A helical minibinder against a phage tail E family protein

The surface that the binder covers on this phage tail E family protein, from Rhodospirillaceae, is formed by two helical stretches and the loop residues that follow them. One stretch is largely hydrophobic, while the other mixes small and nonpolar side chains with polar and charged ones. All structures and binding outcomes described here come from computation, and none has been measured.

The target sequence, which may be one domain of the protein: MTNTNTVTVKFKVPLPYGDALLEELTLRKPKAGDLRGLKMSGLIELDVDTILKIVPRIASPHVVEAQLWELEADDLARLSNGVVGFFQ

The starting binder, 92 residues long: MSLIAKGYDTALEINDIILKNGDSEETIEIRKLIKEQRKENDESDTIQNLFNIMYLATKLYLVRDEVKDKKDKKKVKKKLKKVLEYVKKILN

The binder lays its third helix across target Met40 to Leu46 and Asp74 to Gln88, with further contacts from its second and fourth helices. Each variant is made from the best design so far, called the parent sequence, and is compared with it. Edits always refer to the binder.

The variant M54F is expected to be a much weaker binder. In the parent, Met54 of the third helix rests against target Ile44 and Leu46, whereas with phenylalanine the complex cannot be modelled reliably. The ring is hydrophobic too, so the likely difficulty is shape: methionine can bend around branched side chains in a way that a rigid ring cannot.

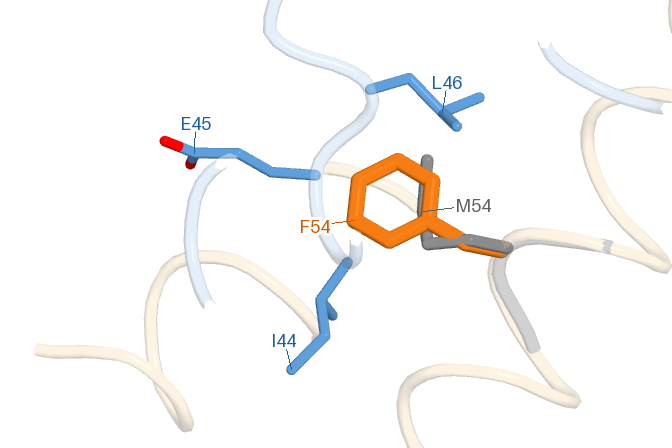
M54F beside target Ile44, Glu45 and Leu46, with the old side chain in gray, the new one in orange and the target's residues in blue. Throughout, dashed lines are the polar contacts of just the one model drawn; a bond that most other predictions lack is treated as absent in the text.

Together, F51M and M54R are predicted to diminish binding sharply. Binder Phe51 normally lies against target Met40, Leu43, Ile44 and Phe87, and has a backbone hydrogen bond with Gln88. The variant, which has no dependable placement on the target, removes that ring and also brings a charge to where Met54 meets Ile44 and Leu46. Either edit could be responsible.

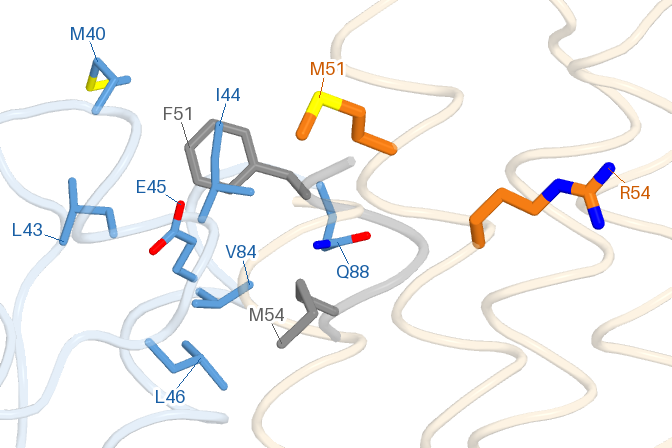
F51M and M54R, laid onto the parent's pose, with target Met40, Leu43, Ile44, Glu45, Leu46, Val84 and Gln88.

For L50F, the predicted effect is strongly negative. Leu50, one helical turn before Met54, also leans on target Ile44, and the model of the complex becomes uncertain once it is replaced. A larger aromatic side chain may crowd the binder residues gathered around that isoleucine.

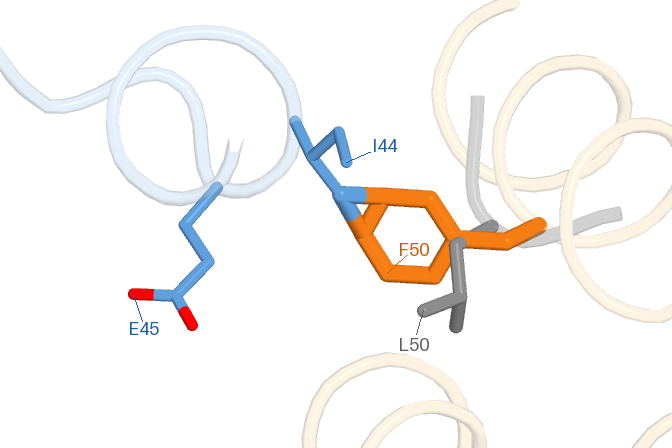
L50F near target Ile44 and Glu45.

F51R ranks far worse than the parent. The binder's ring no longer covers the hydrophobic patch of target Met40, Leu43, Ile44 and Phe87, and no convincing arrangement emerges in its place. Burying arginine there would strip water from a charged group without offering an acidic partner, a plausible reason for the loss.

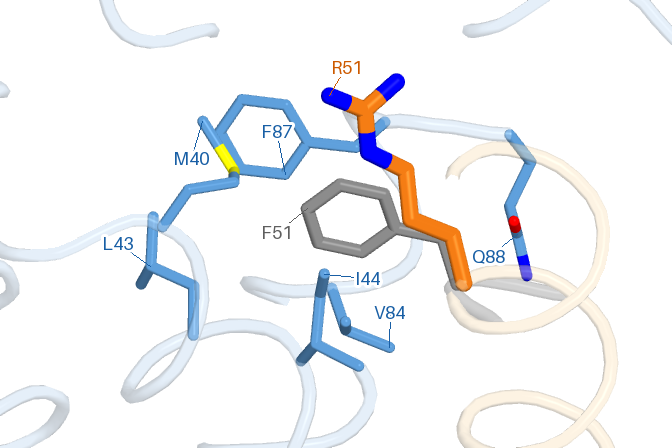
F51R with target Met40, Leu43, Ile44, Val84, Phe87 and Gln88.

Y55L is expected to reduce affinity greatly. Binder Tyr55 stretches across target Asn81, Val84, Gly85 and Gln88. Leucine keeps the backbone hydrogen bond with Asn81 and still meets Asn81 and Gln88, but misses Val84 and Gly85. Nearby, binder Thr58 gains contact with target Ala77 and loses its hydrogen bond to Asn81. Glycine leaves a flat spot on a helix, which a broad ring probably covers better than a short, branched side chain.

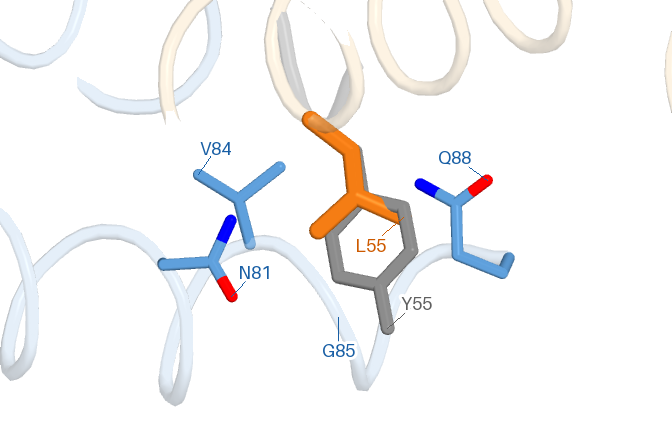
Y55L with target Asn81, Val84, Gly85 and Gln88.

The pair N52S and Y61R also ranks far worse. In the parent, binder Asn52 only grazes target Gln88, while Tyr61 hydrogen-bonds to Asp74 and sits against Ala77. Arginine might in principle pair with that aspartate, but the variant yields no trustworthy model of the complex, and this comparison alone cannot separate the two edits.

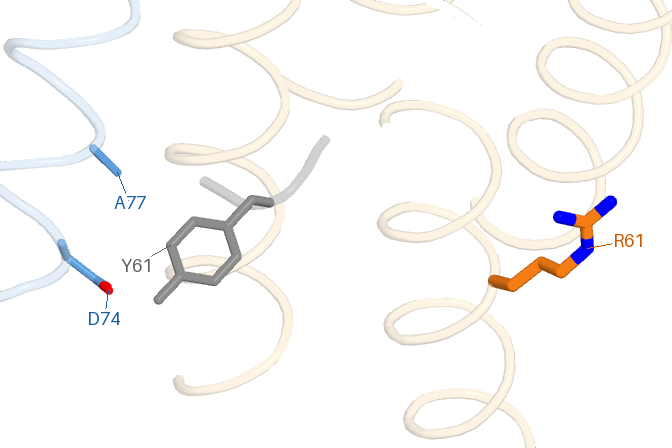
Y61R, laid onto the parent's pose, with target Asp74 and Ala77.

N52S on its own is predicted to boost binding, and it becomes part of the parent sequence. Serine, like asparagine, makes only marginal contact with target Gln88, so the contacts do not explain the gain. The result does point to Y61R as the damaging half of the previous pair, suggesting that a positive charge is no substitute for the tyrosine ring beside target Ala77.

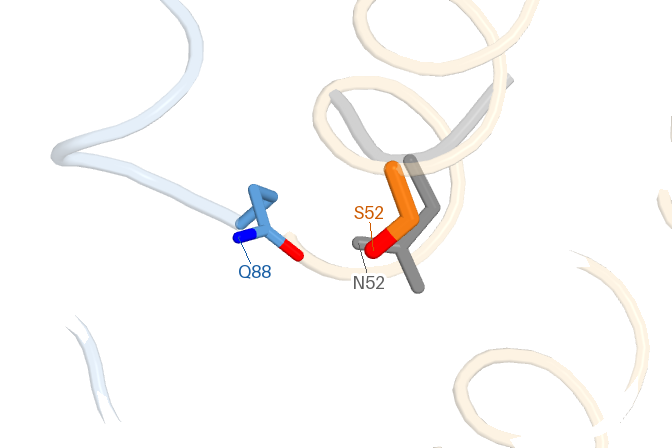
N52S next to target Gln88.

Combining S52N with R64W is expected to give a much weaker binder. The restored Asn52 hydrogen-bonds to target Gln88, but binder Gln37 loses its own bond to that residue. At the far end of the third helix, tryptophan makes no lasting contact where Arg64 had a salt bridge with target Asp74, and binder Leu62 also parts from Asp74. Undoing N52S presumably accounts for some of the decline, and the missing charge pair may well add to it.

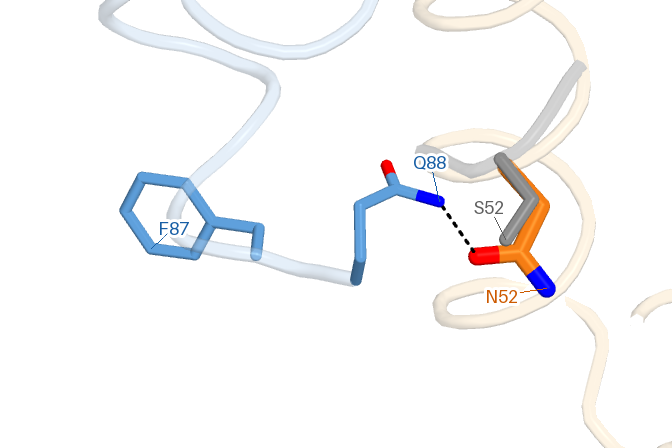
S52N near target Phe87 and Gln88.

With E36M and I47W, the predicted effect is roughly neutral, and the parent stays as it is. Position 36, in the second helix, has no steady hold on the target with either side chain. Trp47 keeps the contact that isoleucine makes with target Ile44 and extends to Met40, while binder Gln48 loses its hydrogen bond to the backbone of target Phe87. There seems to be room for a large ring at this edge, though with no net benefit in this pairing.

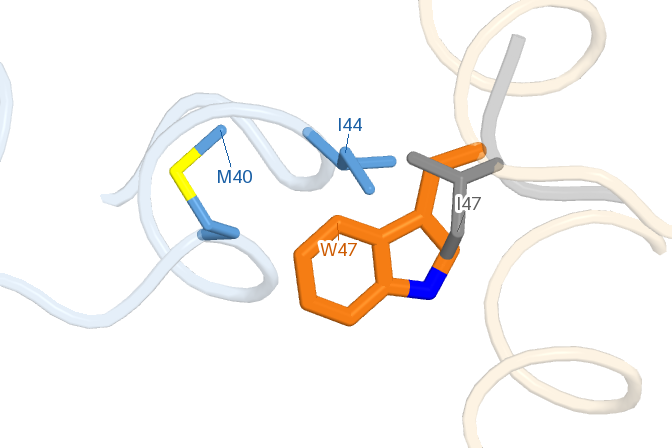
I47W with target Met40 and Ile44.

L62A is predicted to diminish binding severely. In the parent, Leu62 of the third helix nestles against target Asp74, Ala77 and Arg78. Alanine reaches none of them, and the binder adopts a different pose. The leucine probably steadies this end of the helix by meeting the alanine and the nonpolar stems of the charged residues.

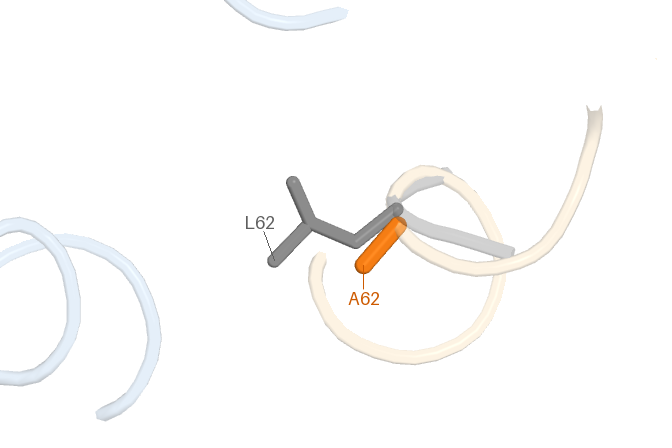
L62A, with the parent binder laid onto the variant's pose.

The predicted effect of Y55T is heavily negative. The binder is again placed differently, with Thr55 touching target Glu45 and hydrogen-bonding to its backbone, away from the tyrosine's site between Asn81 and Gln88. Since neither leucine nor threonine can stand in, the size and flatness of the ring appear to matter more than simply being hydrophobic or carrying a hydroxyl.

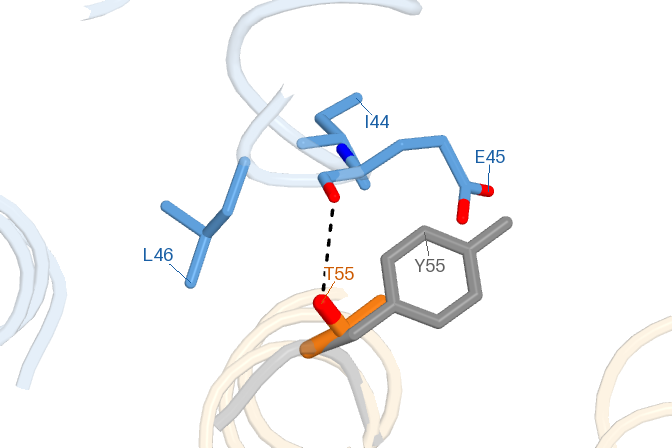
Y55T, with the parent binder laid onto the variant's pose, near target Ile44, Glu45 and Leu46.

Q37E is expected to reduce affinity substantially. Gln37, in the second helix, hydrogen-bonds to target Gln88, whereas glutamate makes no lasting contact and the pose shifts. The two side chains are almost the same shape, but glutamate is charged and cannot donate a hydrogen bond. Gln88 is also the last residue of the target sequence shown, so repulsion from a terminal carboxylate may contribute.

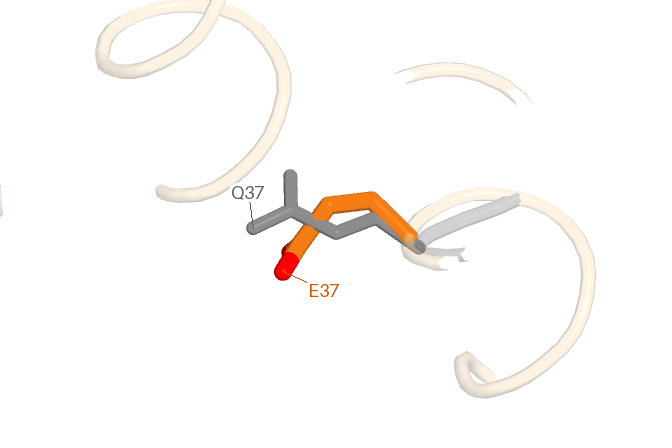
Q37E, with the parent binder laid onto the variant's pose.

N41A ranks better than the parent and is carried forward. Neither side chain at this position in the second helix engages the target, and binder Gln48 even loses its hydrogen bond to the backbone of target Phe87. The contacts therefore offer no explanation. Alanine favors a helix more than asparagine does, so the benefit may lie within the binder's own fold.

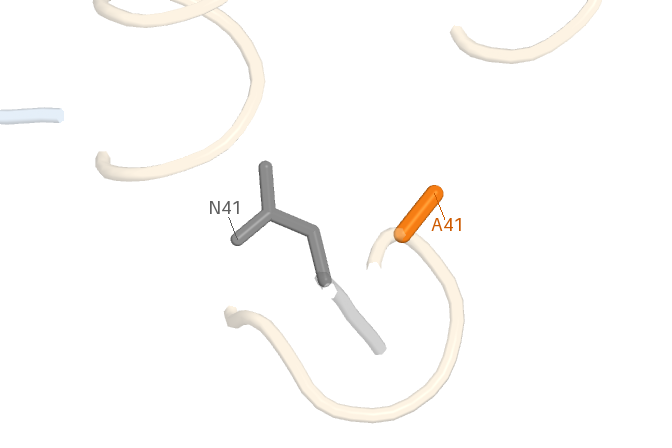
N41A in the binder.

L33K with A57Y is expected to enhance affinity, and both edits join the parent sequence. Neither original residue has a steady target contact. Lys33, in the second helix, now brushes target Gln88, and Tyr57, in the third, settles against Leu46. Meanwhile binder Phe51 loses contact with target Gln88, and binder Tyr55 with Val84. Extra cover over the hydrophobic Leu46 is a reasonable source of the gain, but neither edit is tested alone.

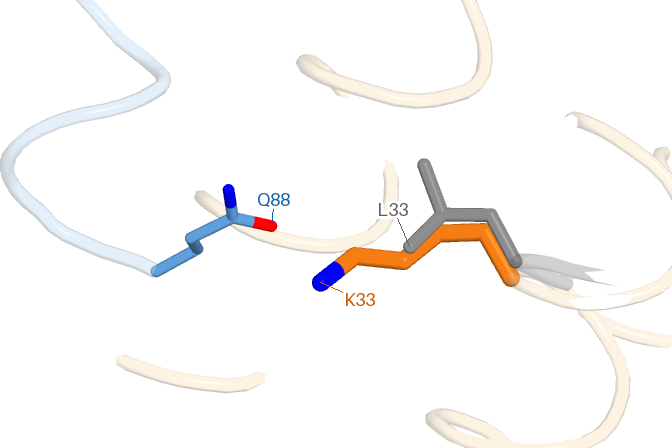
L33K near target Gln88.

The variant carrying L50Y and F51M ranks far worse. In the parent, binder Leu50 meets target Ile44, and Phe51 lies among Met40, Leu43, Ile44, Val84 and Phe87. With both changed, the binder cannot be placed with any certainty. The result echoes the earlier variants with a ring at position 50 or without one at 51, though the blame cannot be divided.

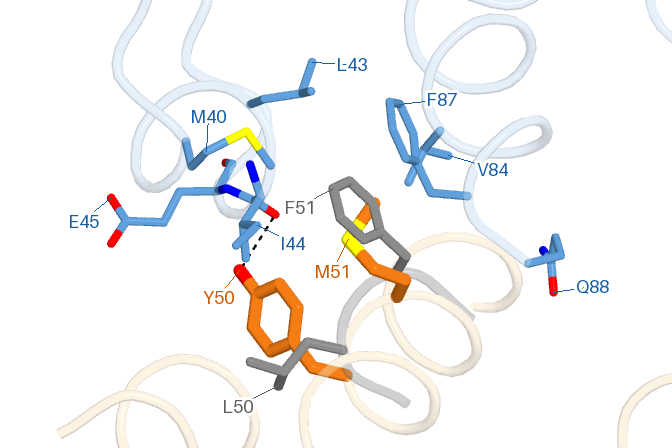
L50Y and F51M with target Met40, Leu43, Ile44, Glu45, Val84, Phe87 and Gln88.

T58V is predicted to diminish binding by a wide margin. Thr58, midway along the third helix, touches target Leu46 and Asn81 and hydrogen-bonds to the latter. Valine, with a methyl in place of the hydroxyl, meets Ala77 and Asn81 but gives up that bond and the Leu46 contact. Binder Tyr55 also loses its backbone bond with target Asn81, Tyr57 leaves Leu46, and Tyr61 leaves Ala77. Because threonine and valine are so close in size, the hydroxyl probably holds this region in register.

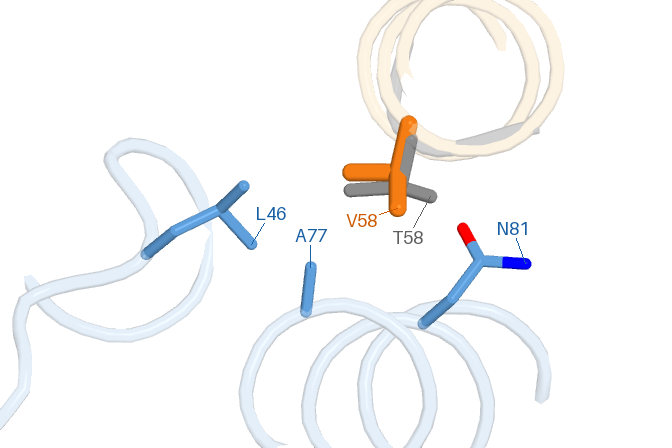
T58V with target Leu46, Ala77 and Asn81.

L91F is expected to be a weaker binder. Leu91, in the fourth helix, rests on target Ile44 and Glu45, and phenylalanine keeps both while adding Ser41. The contacts alone do not account for the decline, but this is another case in which a ring fares worse than an aliphatic side chain beside Ile44, perhaps through crowding.

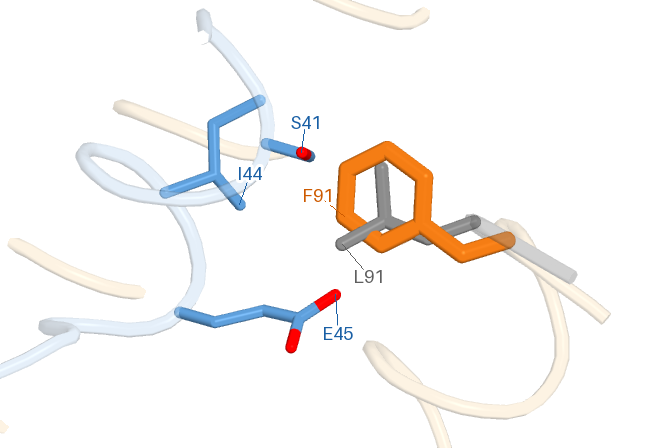
L91F with target Ser41, Ile44 and Glu45.

For Q37Y, the predicted effect is strongly negative. Tyrosine preserves the hydrogen bond from this position to target Gln88, yet binder Ile47 loses its contact with target Ile44. The bond alone is evidently not enough, and the bulkier side chain may disturb how the binder sits. Taken with Q37E, this suggests that both the size and the neutral amide of glutamine suit the site.

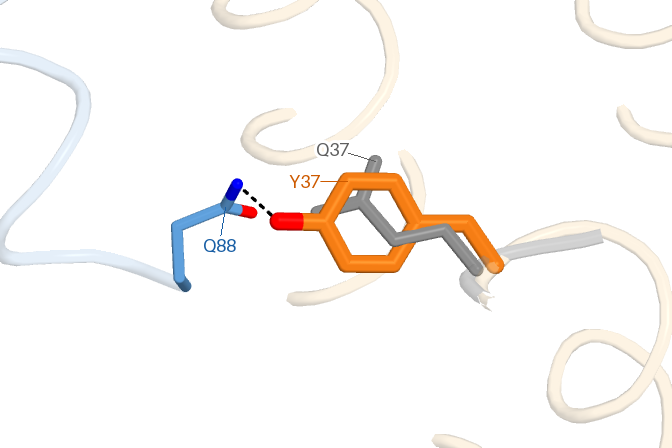
Q37Y next to target Gln88.

The best design overall carries L33K, N41A, N52S and A57Y. It ranks far better than the starting binder, and its interface is predicted with confidence.

Its sequence is: MSLIAKGYDTALEINDIILKNGDSEETIEIRKKIKEQRKEADESDTIQNLFSIMYLYTKLYLVRDEVKDKKDKKKVKKKLKKVLEYVKKILN

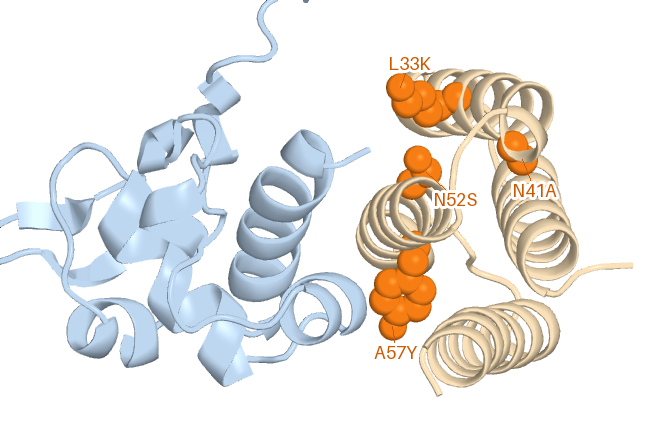
The whole final complex, with the target in pale blue, the binder in pale orange and the side chains that differ from the start as orange spheres.

On the target's hydrophobic side, the predictions favor phenylalanine at binder position 51, against target Met40, Leu43, Ile44, Val84 and Phe87, and aliphatic side chains around Ile44: leucine at 50 and 91 and methionine at 54. Rings at those three positions and a charge at 51 are disfavored, although the rim appears to tolerate tryptophan at 47.

Along the target's other helix, the predictions favor a broad tyrosine at binder position 55 over Gly85, a threonine hydroxyl at 58 for Asn81, tyrosine at 61 and leucine at 62 by Ala77, and probably arginine at 64 opposite Asp74. Glutamine at 37 is the preferred partner for target Gln88. Shrinking 55 or 62, removing the hydroxyl at 58, and putting an acid or a ring at 37 are all changes to avoid. The predicted gains come from leaving these central residues alone and adjusting their surroundings, with serine at 52, alanine at 41, and lysine at 33 together with a tyrosine at 57 that reaches target Leu46.